Shaping a nanobody against a DUF6968 domain-containing protein from Polyangium

The site on this DUF6968 domain-containing protein from Polyangium posed a problem of mixed chemistry. A helical surface carrying positive charges and nonpolar side chains lay beside strands rich in aromatics and glycine, and beside loops bearing both acidic and basic residues. A nanobody had to cover the nonpolar patches while giving any buried polar group a partner. All structures and binding outcomes described here were computed, and none was measured.

Target sequence: MKAKSKTPVKKLPPSWIAEREYTRLDVPGRVVVRIGCPEPDPIKSAHGEVWRCPLQIEGLDLTQIEDLRLDKDAPLFGYGVDSMDALKNAFRSIHVLLKRHGTPLRWERTQEETFGLPVQVPTGYGVEFDRRMEEVINAIDAAISERLRPFYEQMERYEARRKARKKPRTE

Starting nanobody sequence: QVQLVESGGGLVQSGDSLRLSCTASGRTFGINLMGWYRQAPGKRRELVADITYSGRTNYADSVKGRFTISRDNTKDTVYLQMNSLKPEDTAVYYCNAFDLNQDEDYWGKGTQVTVSS

Residues are numbered sequentially along each chain, without an antibody numbering scheme. Substitutions always refer to the binder, and each design was compared with the parent sequence, the best one found up to that point.

Thr52Arg/Tyr53Arg/Asn58Gly in the binder's CDR2 was expected to raise affinity for the target. Thr52 had only grazed target Arg69, whereas Arg52 hydrogen-bonded to its backbone and formed a salt bridge with target Asp71. Position 53 traded packing on target Ile43 for a salt bridge with Asp41 and packing on Tyr79, while Gly58 gave up contact with Arg69. Pairing arginines with the acidic loop residues probably helped, although no substitution could be credited alone. This design became the parent sequence.

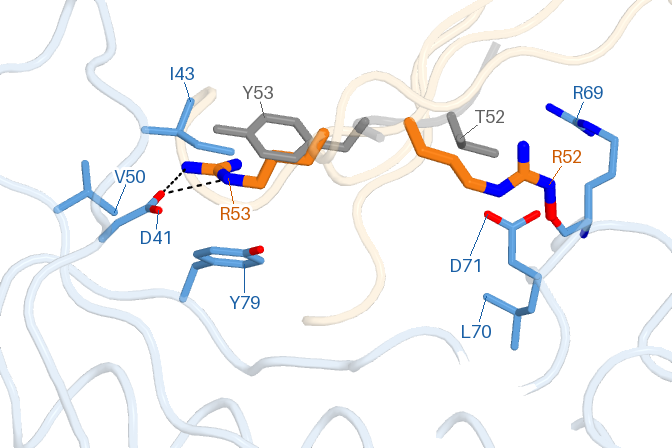
Tyr53Arg and Thr52Arg near target Asp41, Ile43, Arg69, Asp71 and Tyr79, with old side chains in gray, new ones in orange and target residues in blue. Dashes in these pictures mark polar contacts in a single prediction; the text follows the consensus of the predictions, so the two can differ.

Arg52Thr/Gly58Asn/Phe98Tyr gave no predicted change in binding. Thr52 and Asn58 both rested on target Arg69, and in CDR3, Tyr98 packed on target Leu68 and Arg100 as phenylalanine had. The salt bridge from position 52 vanished without a net cost, pointing to Arg53 as the likelier source of the earlier gain. The parent sequence was kept.

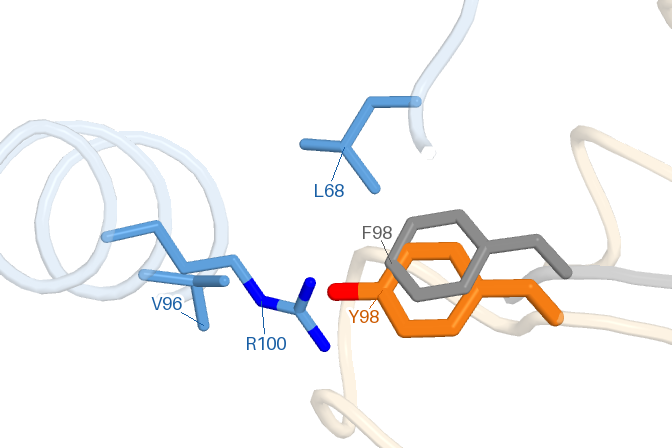
Phe98Tyr beside target Leu68, Val96 and Arg100.

With Leu33Phe in CDR1, predicted binding stayed put. Leucine had packed on target Arg69, and the larger ring also reached Leu68, while binder Arg27 regained a salt bridge with target Asp85. These added contacts brought no evident benefit, and Leu33 remained.

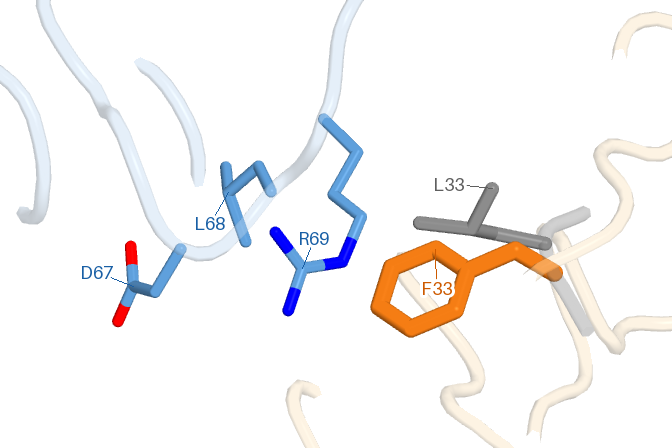
Leu33Phe beside target Asp67, Leu68 and Arg69.

The Arg52Thr/Ser54Gly/Phe98Tyr variant was assessed next, and its modelled binding was on par with that of the parent sequence. Thr52 again gave up the salt bridge to target Asp71, and Gly54 lost a marginal contact with target Ile43. Tyr98 added a hydrogen bond to target Arg100, and framework Thr74 met target Lys44 and Ala46. Gains and losses may have cancelled, and nothing was carried forward.

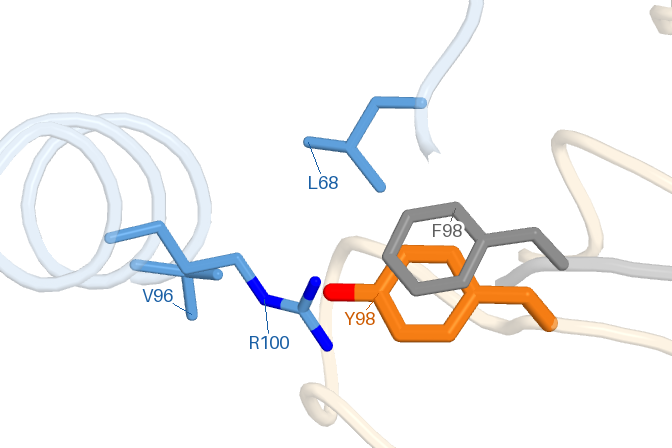
Phe98Tyr with target Leu68, Val96 and Arg100.

Phe29Gly/Arg53Gly/Asp103Ser produced a far looser predicted binder than the parent sequence. In CDR1, Phe29 had covered target Val50, Tyr79, Gly80 and Val81. Arg53 had paired with target Asp41, and Asp103 in CDR3 with target Lys99 and Arg100. With these side chains removed or shortened, no reliable pose emerged, so the loss could not be divided among them. The design was dropped.

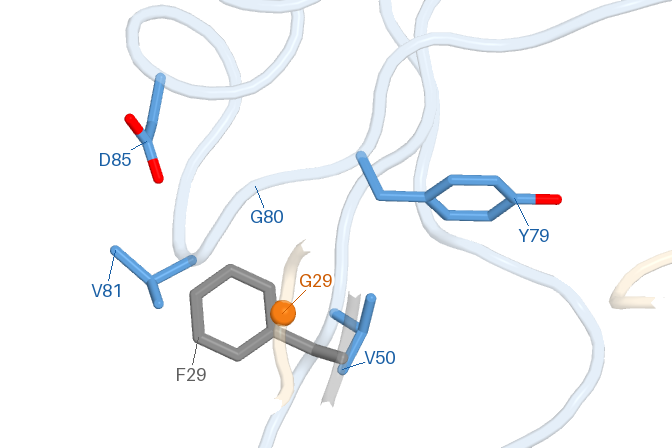
Phe29Gly near target Val50, Tyr79, Gly80 and Val81.

For the Phe29Ile/Arg52Thr/Phe98Tyr/Asn101Tyr variant, the interface was predicted to bind better. Ile29 kept most of the nonpolar contacts of phenylalanine, losing target Val81. Thr52 rested on target Arg69, and Tyr98 hydrogen-bonded to target Arg100. In CDR3, Tyr101 retained the hydrogen bond that asparagine had made to the backbone of target Tyr79, lost the one to Ser93, and packed on Arg92 as well as Asn89. Because the substitutions at 52 and 98 had appeared in neutral designs, position 101 or 29 seemed the likelier cause. All four entered the parent sequence.

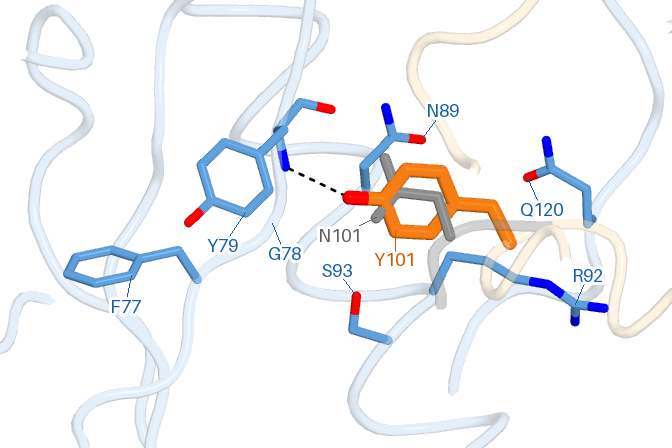
Asn101Tyr among target Tyr79, Asn89, Arg92 and Ser93.

Asp50Thr/Gly58Asn/Tyr101Phe was expected to lower affinity. In CDR2, Thr50 could not replace the salt bridge from aspartate to target Arg69, and Asn58, like glycine, hardly reached that residue. Phe101 packed on target Gly78, Tyr79 and Asn89 but lacked the hydroxyl to bond with the Tyr79 backbone. Either lost polar interaction could explain the decline, and the parent sequence stood.

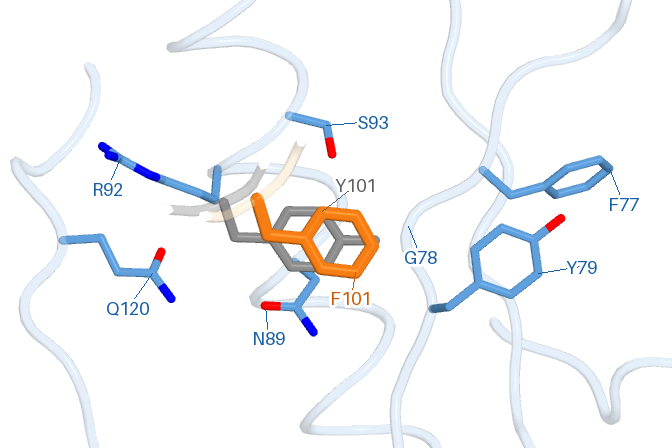
Tyr101Phe among target Gly78, Tyr79, Asn89 and Arg92.

Ile29Met brought no change in computed binding. Methionine kept the contacts with target Val50, Tyr79 and Gly80 and extended to His47 and Val81. This patch apparently accepted nonpolar side chains of different shapes without rewarding extra reach. Ile29 was retained.

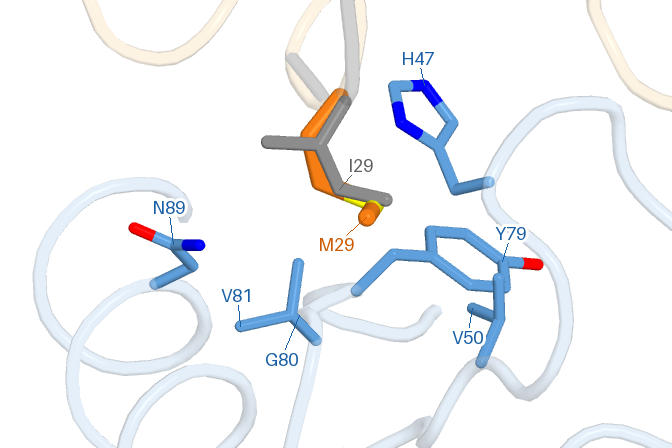
Ile29Met near target His47, Val50, Tyr79, Gly80 and Val81.

With Tyr98Val, predicted binding went down sharply. Tyrosine had packed on target Leu68 and hydrogen-bonded to Arg100, whereas valine made no lasting contact. Neighbouring binder Leu100 also left target Val96 and met Leu68. The short, branched side chain probably could not fill the space that a ring had occupied, and it was rejected.

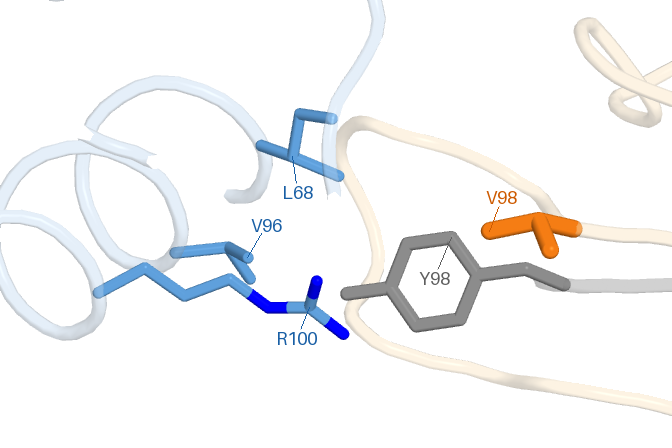
Tyr98Val near target Leu68, Val96 and Arg100.

For Arg56Leu/Tyr98Arg/Tyr101Val, modelled binding was weaker than that of the parent sequence. In CDR2, Leu56 still packed on target Arg69 and Asp71 but lost arginine's hydrogen bond and salt bridge to them. Arg98 left target Leu68 and paired with Asp67, bringing its positive charge close to Arg100. Val101 lost the bond to the target's Tyr79 backbone. The new salt bridge apparently did not repay these costs, and the design was set aside.

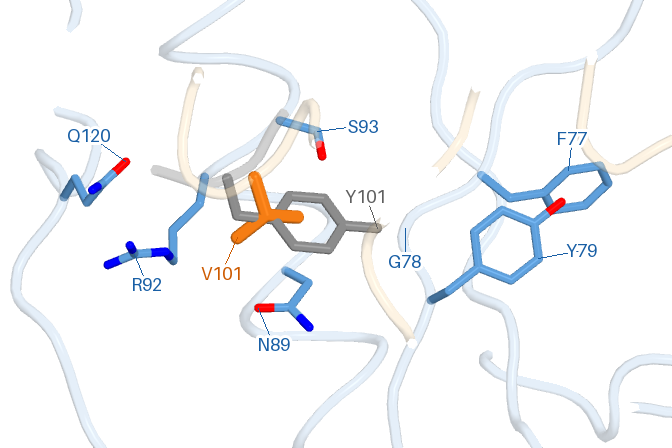
Tyr101Val among target Tyr79, Asn89 and Arg92.

Gly26Asn/Arg53Met/Gly58Tyr yielded a looser predicted binder than the parent sequence. Position 26 in CDR1 made no stable contact before or after, and Tyr58 gained packing on target Arg69. Met53, long but uncharged, held neither target Asp41 nor Tyr79, and binder Arg56 lost its salt bridge to target Asp71. The result fitted a role for charge pairing with the acidic loops, without isolating it. None of these substitutions was kept.

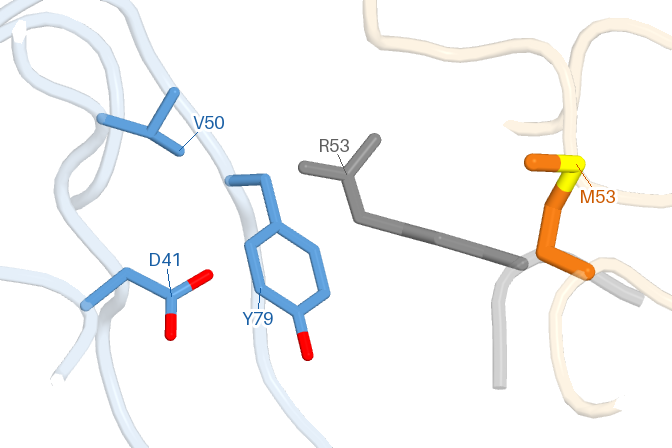
Arg53Met near target Asp41, Val50 and Tyr79.

For the Arg27Asp/Asp50Ser/Arg53Lys/Asp103Thr variant, the interface was predicted to bind far worse. Arg27 in CDR1 had lain against target Gly124 and Tyr125, and the other replaced residues had all formed salt bridges. Only Lys53 preserved its charge. No dependable pose was found, so the design was discarded without revealing whether lysine could stand in for arginine.

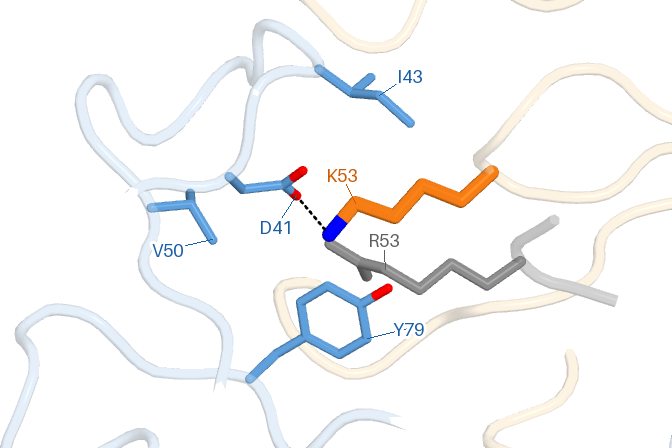
Arg53Lys near target Asp41, Ile43, Val50 and Tyr79.

Gly58Pro was expected to lower affinity. Glycine had only brushed target Arg69, and proline made no steady contact, yet binder Thr52 lost its packing on Arg69 and binder Arg56 its hydrogen bond to that residue's backbone. Proline restricts the main chain and may have disturbed how CDR2 presented these neighbours. Gly58 stayed.

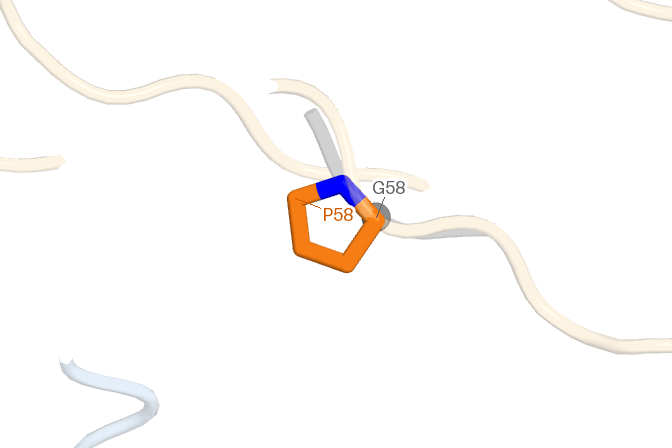
Gly58Pro, with the old binder laid onto the new pose and no target residue close enough to be drawn.

Asn32His in CDR1 made a better predicted binder. Asparagine had held no steady contact, whereas histidine packed on target Leu68 and hydrogen-bonded to its backbone. Binder Leu33 gained packing on Leu68 too. A compact ring with polar nitrogens seemed suited to a spot offering both a nonpolar side chain and an accessible backbone. His32 joined the parent sequence.

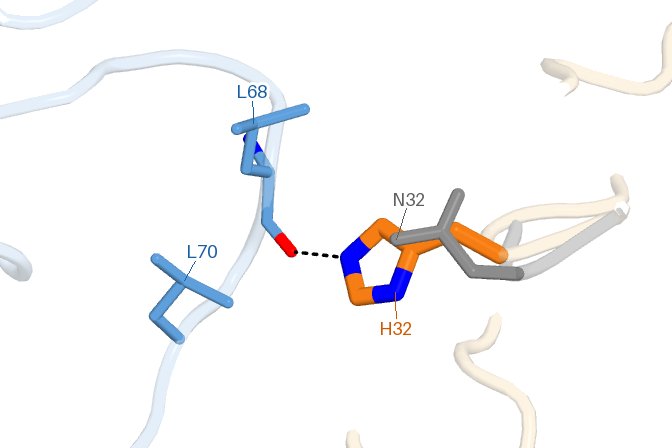
Asn32His beside target Leu68 and Leu70.

With His32Asn/Tyr98Leu/Tyr101Arg, predicted binding fell steeply. Asn32 surrendered the contacts with target Leu68, and Leu98 kept Leu68 but no longer reached target Arg100. Arg101 lost the hydrogen bond to the target's Tyr79 backbone and the packing on Arg92. Each substitution removed a ring that had combined packing with hydrogen bonding, which probably explained the drop. The parent sequence was unchanged.

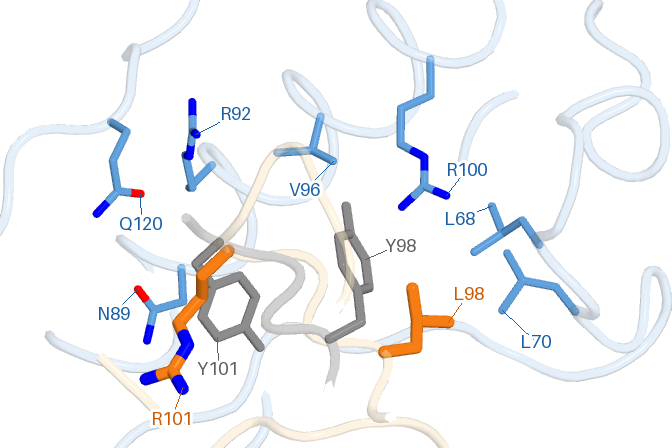
Tyr101Arg and Tyr98Leu near target Leu68, Asn89, Arg92 and Arg100.

The Leu33Val/Asp50Asn/Tyr98Asp/Asp103Gly variant had far weaker modelled binding than the parent sequence. Val33 lost contact with target Arg69, and Asn50 touched it without a salt bridge. Gly103 abandoned the pairing with target Lys99 and Arg100, and binder His32 came away from target Leu68. Asp98 did form a salt bridge with Arg100, but this evidently could not offset the rest, and the design was rejected.

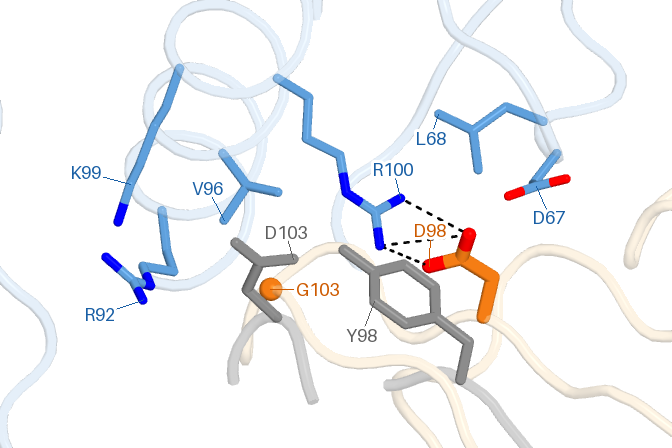
Tyr98Asp and Asp103Gly near target Leu68, Val96, Lys99 and Arg100.

His32Phe gave a much looser predicted binder than the parent sequence. Phenylalanine packed on target Tyr79 instead of Leu68, and its ring could not make the hydrogen bond to the Leu68 backbone. Aromatic character alone was therefore insufficient, and histidine's polarity or smaller size probably mattered. His32 was retained.

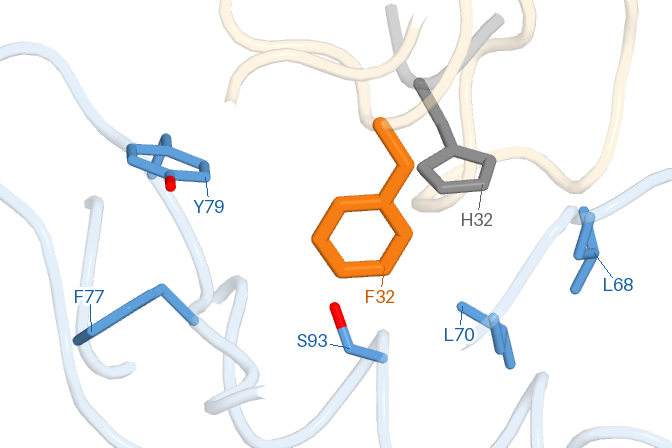
His32Phe among target Leu68, Leu70, Phe77 and Tyr79.

The best design overall carried Phe29Ile/Asn32His/Tyr53Arg/Asn58Gly/Phe98Tyr/Asn101Tyr, with position 52 back at its original threonine. It was predicted to bind far better than the starting nanobody, through a confidently modelled interface.

Final nanobody sequence: QVQLVESGGGLVQSGDSLRLSCTASGRTIGIHLMGWYRQAPGKRRELVADITRSGRTGYADSVKGRFTISRDNTKDTVYLQMNSLKPEDTAVYYCNAYDLYQDEDYWGKGTQVTVSS

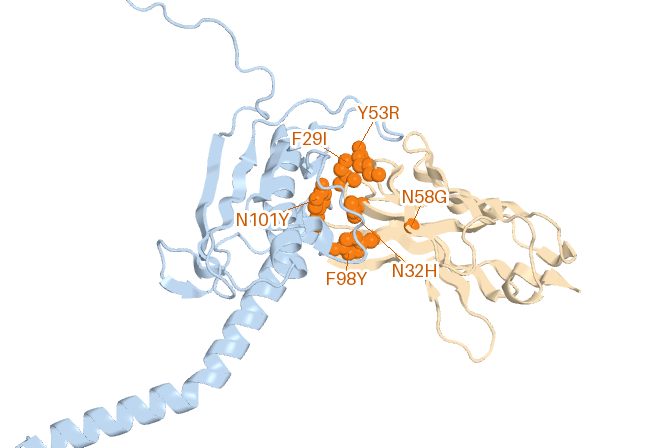
The whole final complex, with the target in pale blue, the binder in pale orange and side chains that differ from the start as orange spheres.

Against this target, the predictions favored rings that could both pack and hydrogen-bond: binder His32 at target Leu68, binder Tyr98 between target Leu68 and Arg100, and binder Tyr101 reaching the target's Tyr79 backbone. Single substitutions supported the importance of positions 32 and 98, although Phe98 had served comparably in earlier designs. The predictions also favored nonpolar cover, with isoleucine or methionine at binder position 29 over target Val50 and Tyr79, and leucine or phenylalanine at 33 by target Leu68 and Arg69. Binder Leu100 lay on target Val96 but was never varied.

Around these, the favored designs matched charges: binder Arg53 with target Asp41, Arg56 with Asp71, Asp50 with Arg69, and Asp103 with Lys99 and Arg100. That evidence, like the evidence for Tyr101, came only from combined substitutions. The predictions argued against phenylalanine at binder position 32, valine at 98, proline at 58, and stripping several salt bridges at once.